The target is ribosomal-protein-alanine acetyltransferase from Mycolicibacterium.

Target sequence: MGWVDPPTEAEVAELLDATVDAVVTGDAALLVAEVDGQPAGFAYWRRYARPTHRPHADVEKVAVDPRWQGLGIGRLLMQGLIRAATESHVEVLTLDLRADNKRAARLYESLDFKRYGVLERFVAVGELRYDKLFYALDLRRLP

Starting nanobody (numbered sequentially, not by an antibody scheme): EVQLVESGGGLVQAGGSLRLSCVASGIIPDDSWIAWYRQPPGNERDWVATIILGFAFYADSVKGRFTVSRDNAKNTLYLQMNSLEPEDTATYYCWDDEDQIWGQGTLVTVSS

The two are predicted to dock like this:
């Protein structure tokens, strides 16, 4: 059963009986999603260390337990990260991913992240090479 | 290609202990979501324990008896299993989110 419009954070949380807890500092935000009291995923962003890049943060990890992949936990985590970034006055969120991760790319695009770069065959896994995609969300332009 | 290899399984009497290892062939980042699962004979794979950024989480059925830990210098995840019960009999797998891979599993048999 598909949605006509993408589900909201509240709609996903009710369907999964999921909760998200956050720990926010001046330099980072860490979120943990739980389903039935069990960890279902986590995500975090961290401000860039270079002083000239400090207004911006990078989403360094979004991980979802295989039991709940494809069920909206990643969206809940990303929406929470964006909220934490806005509240922390982050100006731009960045992230990158392997190009074969189509589901993650579609999620980020649905949250208004814009692709700004591709590095061909950049990610090495043994003998395999994968393109790396780069996305940004400019929080200065949100209503 | 990163691979995960579990070891340390075997036959043990109820009340005994085993320590399982999951060795990765490549670097596992400190922020990797790494977990232990188990598949009892004839049943689905169940979650056992997860470690994230040094925080450990356990299924209710193993809490207080099992301990998950990580040695970053050895690229190894451990599962210390104490007070083993026949219901703990299963093939134990590790899983790594960074590479989206499972190990091949190690069999633990707990006799009564």
């Amino acid at each position: 059963m598909g949605w006509v419009d993408p589900p909201t954070e509240a709609e996903v949380a009710e369907l999964l009986d999921a909760t998200v807890d956050a720990v926010v500092t001046g330099d980072a935000a860490l979120l943990v999603a739980e389903v039935d009291g069990q960890p279902a995923g986590f995500a975090y962003w961290r401000r860039y260390a270079r002083p000239t890049h400090r207004p911006h943060a990078d989403v360094e990890k979004v991980a979802v337990d295989p039991r709940w992949q494809g069920l909206g936990i990643g969206r809940l985590l990303m929406q929470g990260l964006i909220r934490a970034a806005t509240e922390s006055h982050v100006e731009v969120l960045t992230l990158d991913l392997r190009a074969d991760n189509k589901r993650a790319a579609r999620l980020y695009e649905s949250l208004d992240f814009k692709r700004y770069g591709v590095l061909e065959r950049f990610v090495a896994v043994g003998e395999l090479r994968y393109d790396k995609l780069f996305y940004a969300l400019d929080l200065r332009r949100l209503p | 290609e990163v691979q995960l290899v579990e070891s340390g399984g075997g036959l043990v009497q109820a009340g005994g202990s085993l320590r399982l290892s999951c060795v990765a062939s490549g670097i596992i980042p400190d922020d990797s979501w790494i977990a232990w699962y188990r598949q009892p004979p004839g049943n689905e794979r169940d979650w056992v324990a997860t470690i994230i950024l040094g925080f450990a989480f356990y299924a209710d059925s193993v809490k207080g008896r099992f301990t998950v830990s990580r040695d970053n210098a050895k690229n190894t995840l451990y599962l210390q299993m104490n007070s083993l019960e026949p219901e703990d009999t299963a093939t134990y797998y590790c899983w790594d989110d960074e590479d989206q891979i499972w190990g091949q599993g190690t069999l633990v048999t707990v006799s009564s």

All structures and binding changes below are predictions from a computational model, not measurements.

In trial 1, Ile52→His in the nanobody's CDR2 ranked lower than the starting design. The isoleucine had rested against the target's Phe42, and with histidine the model could not place the binder reliably. A polar ring may be a poor partner for that hydrophobic spot.

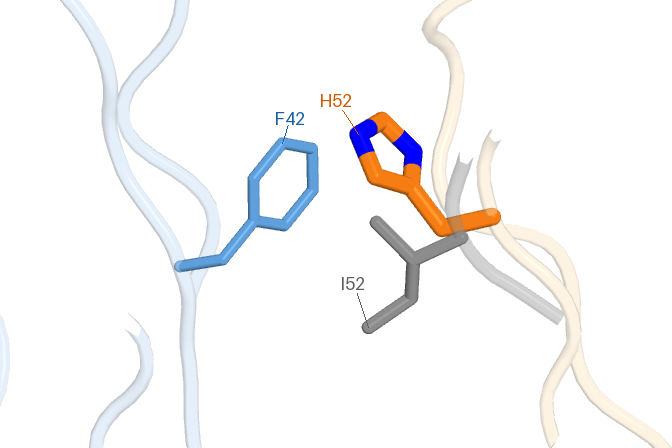
Ile52→His laid onto the earlier pose near target Phe42, with the old side chain gray, the new one orange and target residues blue. Dashes in these pictures mark polar contacts in a single prediction; the text goes by what most predictions agree on, which may be fewer bonds.

Trial 2 combined Asp31→Leu and Trp33→Asn in CDR1, Phe57→Leu in CDR2 and Trp95→Ile in CDR3, and it ranked lower. Asp31 had hydrogen-bonded to target Tyr44, which leucine cannot do. Trp33 had covered the target from Pro39 to Phe42, plus Asp65, while Phe57 and Trp95 had leaned on target Pro39 and Pro66, respectively. No trustworthy pose emerged, and no single mutation can be blamed.

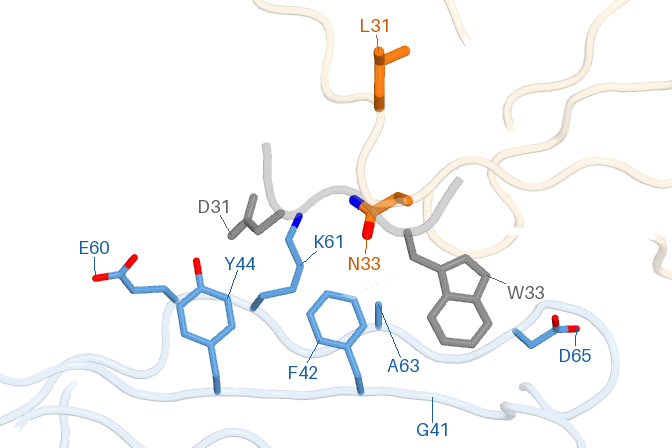
Trp33→Asn and Asp31→Leu laid onto the earlier pose, near target Phe42, Tyr44, Glu60, Lys61 and Asp65.

Glu98→Thr in CDR3, trial 3, ranked about level with the incumbent, still the starting design. A salt bridge to target Lys61 became a hydrogen bond, while the binder's Tyr37 and Leu53 gained packing on target Asp65 and Phe42. The negative charge at 98 appeared dispensable.

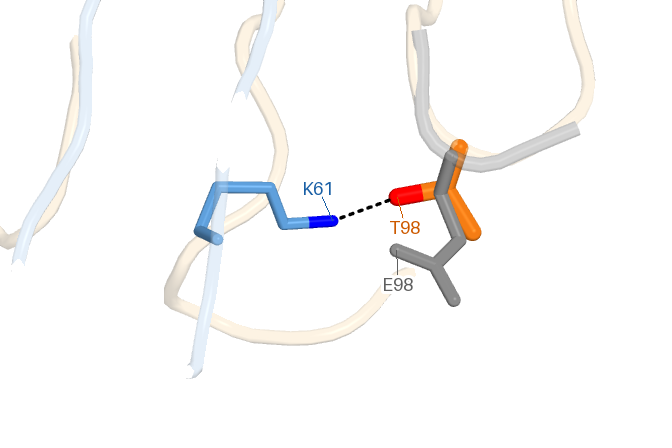
Glu98→Thr beside target Lys61.

Trial 4 made Asp31→Asn, which ranked higher and became the incumbent. The aspartate had hydrogen-bonded to target Tyr44 and packed on it and Lys61, but it also sat close to the negatively charged Glu60. Asparagine is nearly the same shape and is neutral. It kept both interactions with Tyr44, so relief of the charge repulsion is the likely explanation.

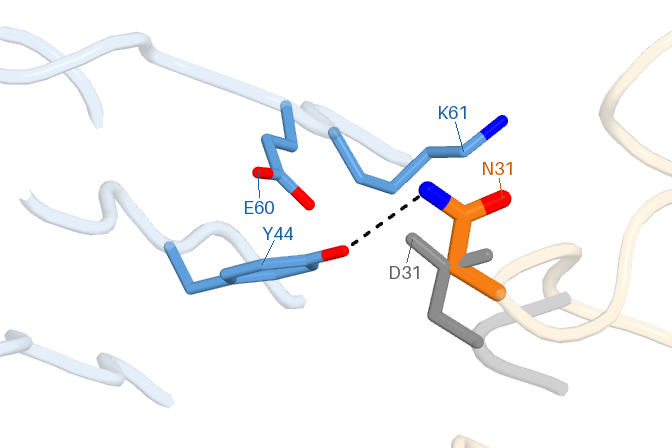
Asp31→Asn with target Tyr44, Glu60 and Lys61.

With Phe57→Ala in trial 5, the ranking was essentially unchanged, and the incumbent stayed. The phenyl ring had packed on target Pro39, which alanine only grazed. Losing a whole ring so cheaply suggested that this contact contributed little.

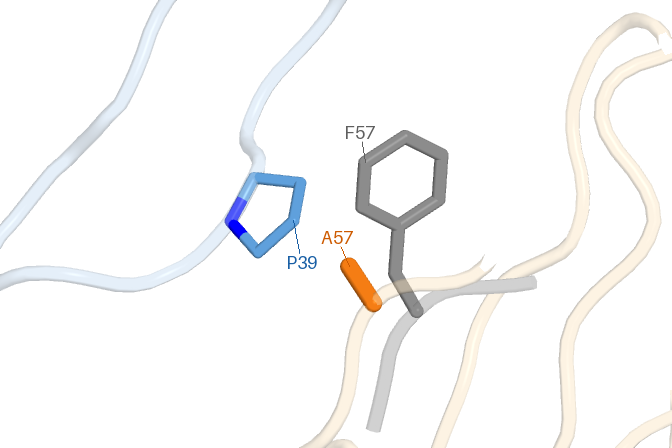
Phe57→Ala next to target Pro39.

Trial 6, Asn31→Lys, ranked lower. The asparagine had been hydrogen-bonded to target Tyr44, and the lysine variant gave no dependable pose. A positive charge might seem a natural match for target Glu60, but target Lys61 is also close, and a long, flexible side chain may be unable to reproduce the Tyr44 bond.

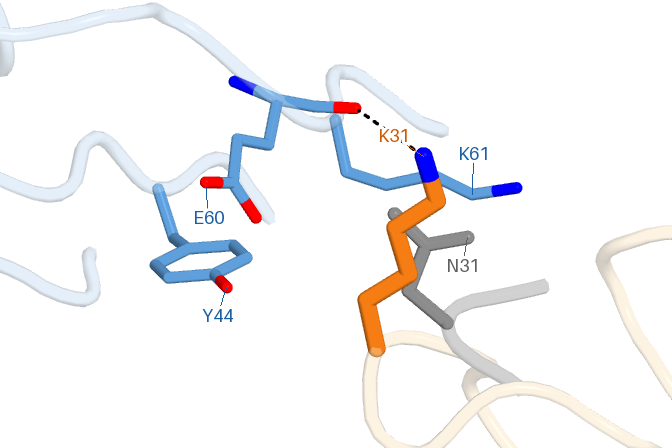
Asn31→Lys among target Tyr44, Glu60 and Lys61.

Trp33→Met, in trial 7, ranked much higher and was carried forward alongside Asn31. Tryptophan had spread across target Pro39, Ala40, Gly41, Phe42, Ala63 and Asp65. Methionine gave up the first three, kept the others and reached Val64, while the binder's Leu53 picked up target Leu30. A slim, flexible hydrophobic chain probably settled against these strands more comfortably than the rigid indole, even though it covered less of them.

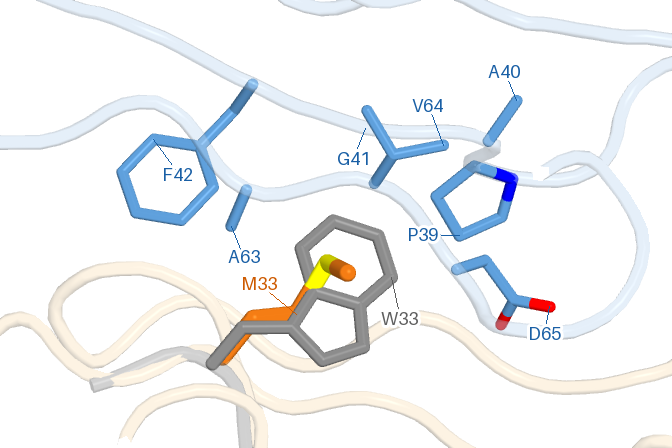
Trp33→Met with target Pro39 to Phe42 and Ala63 to Asp65.

Trial 8 brought together Asn31→Pro, Ser32→Ile, Thr50→Asp and Asp97→Asn, and ranked far below the incumbent. Asn31 had bonded to target Tyr44 and packed on Lys61, and Asp97 had formed a salt bridge with Lys61 while packing on Ala63. Ser32 and Thr50 had only brushed target Lys61 and Pro39. The variant could not be placed with confidence. Proline cannot make the side-chain hydrogen bond, nor asparagine the salt bridge, but the individual costs could not be separated.

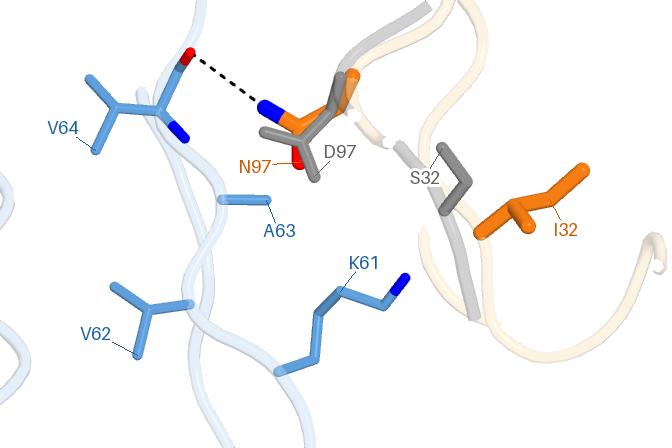
Asp97→Asn and Ser32→Ile beside target Lys61, Val62, Ala63 and Val64.

In trial 9, Glu98→Asp left the ranking about where it was and was not kept. The shorter acid still made the salt bridge to target Lys61, and the binder's Thr50 gained packing on Pro39. Taken with the threonine result, this suggested that position 98 accepted several polar partners for the lysine.

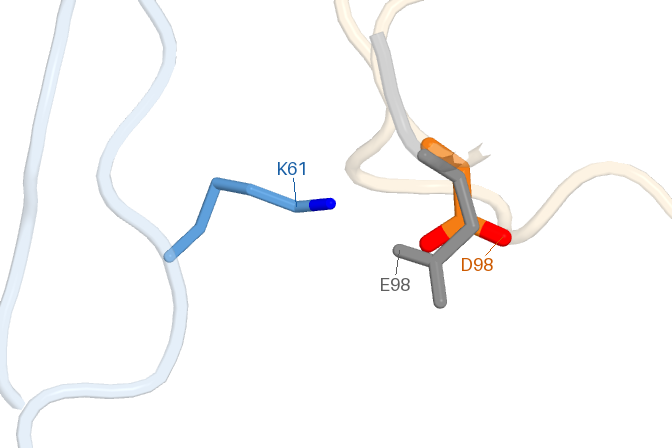
Glu98→Asp beside target Lys61.

Trial 10 was Thr50→Arg in CDR2, and it ranked much lower. Threonine had scarcely reached target Pro39, whereas arginine packed on both Pro39 and Val32, and the binder shifted. Its Ile52 and Phe55 gained contact with target Leu30, and Phe55 with Val23, but Met33 lost target Ala63 and Val64, and Asn31 lost Lys61. The long, charged side chain seemed to have levered CDR1 away from contacts worth more than the new ones.

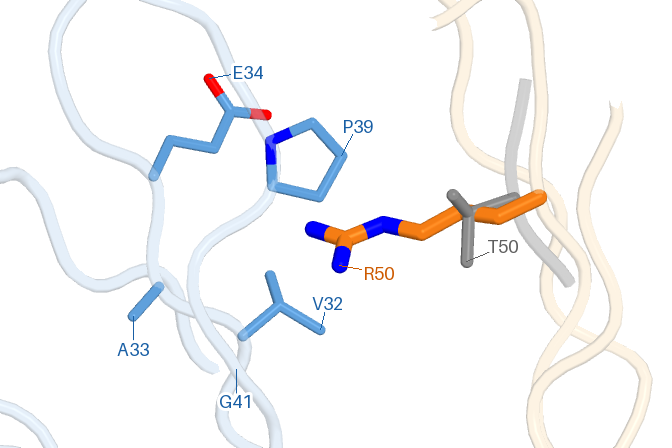
Thr50→Arg, with the old binder laid onto the new pose, near target Val32, Glu34 and Pro39.

Phe57→Pro also ranked far lower, in trial 11. Proline touched target Pro39 and added Phe42, and the binder's Phe55 reached Leu30. However, binder Trp47 lost target Arg67, and Leu53 lost both Leu30 and Phe42. Since alanine had been tolerated here, the missing aromatic ring was an unlikely cause. More plausibly, proline's constrained backbone and lack of an amide hydrogen distorted CDR2.

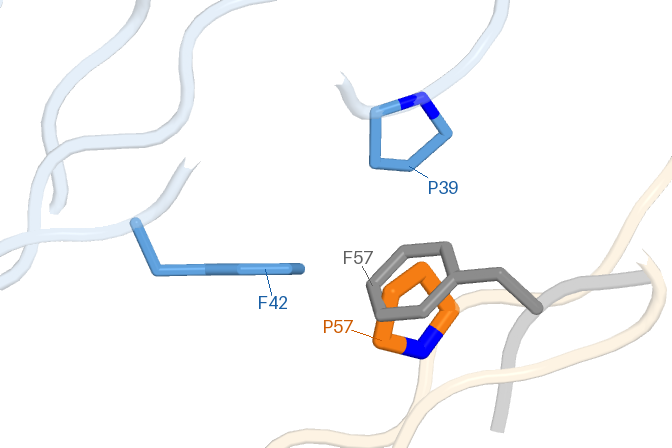
Phe57→Pro with target Pro39 and Phe42.

For trial 12, Ser32→Glu in CDR1 ranked lower than the incumbent. Serine had made only glancing contact with target Lys61. Glutamate formed a salt bridge with it, but the neighboring Asn31 lost its packing on that lysine. With the binder's Asp97 and Glu98 already paired to Lys61, another acid may have added too little to pay for the disturbance.

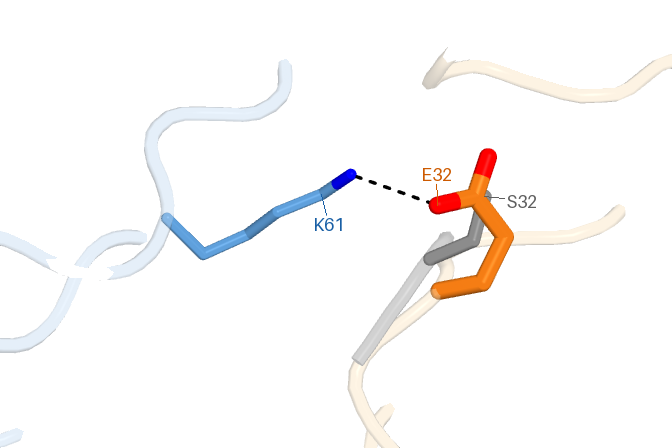
Ser32→Glu beside target Lys61.

Trial 13, Phe57→Tyr, ranked on a par with the incumbent, which remained in place. Tyrosine packed on target Pro39 as phenylalanine had, and the binder's Thr50 gained packing there too. The added hydroxyl brought no evident benefit or penalty.

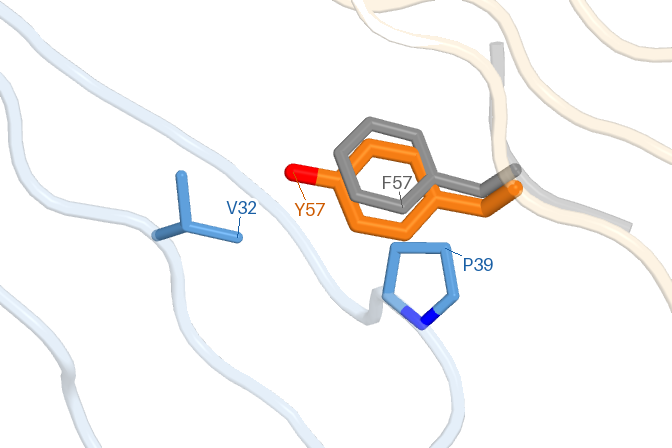
Phe57→Tyr near target Val32 and Pro39.

Ser32→Thr made no real difference to the ranking in trial 14 and was not adopted. Like serine, threonine only skimmed target Lys61, and Thr50 again picked up Pro39. A small, neutral side chain seemed sufficient at 32.

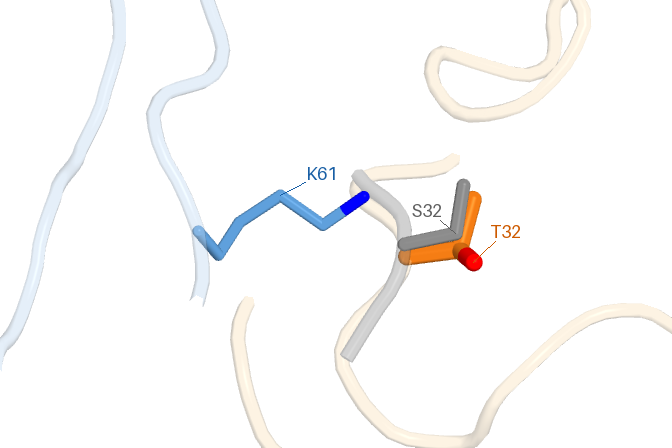
Ser32→Thr beside target Lys61.

Trial 15 combined Ile52→Phe and Phe57→Tyr in CDR2 with Asp99→Tyr and Gln100→Asn in CDR3; it ranked higher and became the incumbent. Where Ile52 had packed on target Phe42 alone, phenylalanine also reached Tyr44 and Lys61. Tyr57 kept target Pro39 and added Phe42. Tyr99 packed on target Val125, whereas the aspartate had made no consistent contact, and Asn100 preserved the hydrogen bond to Gln69. The binder's Asn31 gained a hydrogen bond to the backbone of target Glu60, while Leu53 lost Leu30 and Phe42. The new aromatic packing at 52 and 99 is a plausible source of the gain, particularly as Tyr57 alone had been neutral, but neither was tested separately.

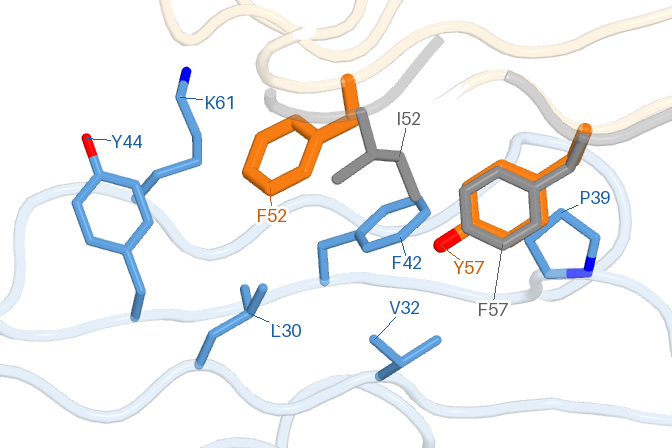
Ile52→Phe and Phe57→Tyr with target Pro39, Phe42, Tyr44 and Lys61.

That design was the best overall, ranking far above the start with a confidently predicted interface. It carried Asp31→Asn, Trp33→Met, Ile52→Phe, Phe57→Tyr, Asp99→Tyr and Gln100→Asn.

Final sequence: EVQLVESGGGLVQAGGSLRLSCVASGIIPDNSMIAWYRQPPGNERDWVATIFLGFAYYADSVKGRFTVSRDNAKNTLYLQMNSLEPEDTATYYCWDDEYNIWGQGTLVTVSS

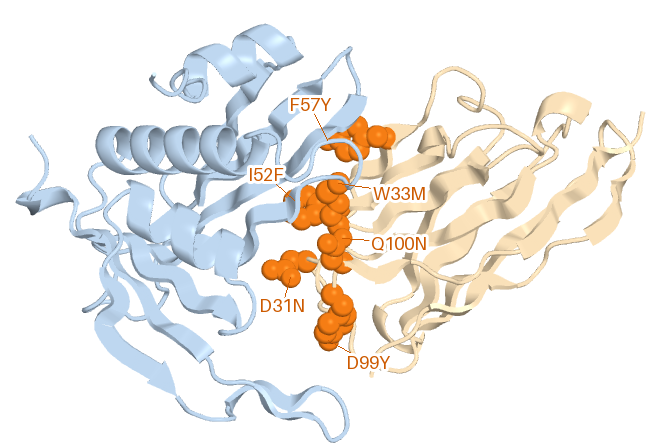
The final complex, with the target pale blue, the binder pale orange and side chains that differ from the start as orange spheres.

For this target, the predictions favor a binder centered on the strands bearing Phe42, Tyr44, Lys61 and Ala63. The clearest preferences were a flexible hydrophobic methionine at binder position 33, against target Phe42 and Ala63, and a compact, neutral hydrogen-bonding asparagine at 31, beside Tyr44 and Glu60. Position 52 appeared to suit a nonpolar side chain, and Phe52 and Tyr99 were favored as part of a group.

The favored designs all retained binder Asp97 near target Lys61, and a polar amide at 100 for Gln69. They also kept Tyr37, Trp47, Trp95 and Trp102, which together met target Gln38, Pro39 and the Asp65 to Arg67 loop, though none of these was changed on its own. Positions 57 and 98 allowed some freedom, and 32 was best left small and neutral.

The predictions argue against a charge at 31, glutamate at 32, arginine at 50, histidine at 52 and proline at 57. Added contacts, even a salt bridge, did not improve predicted binding when they disturbed the existing fit of CDR1.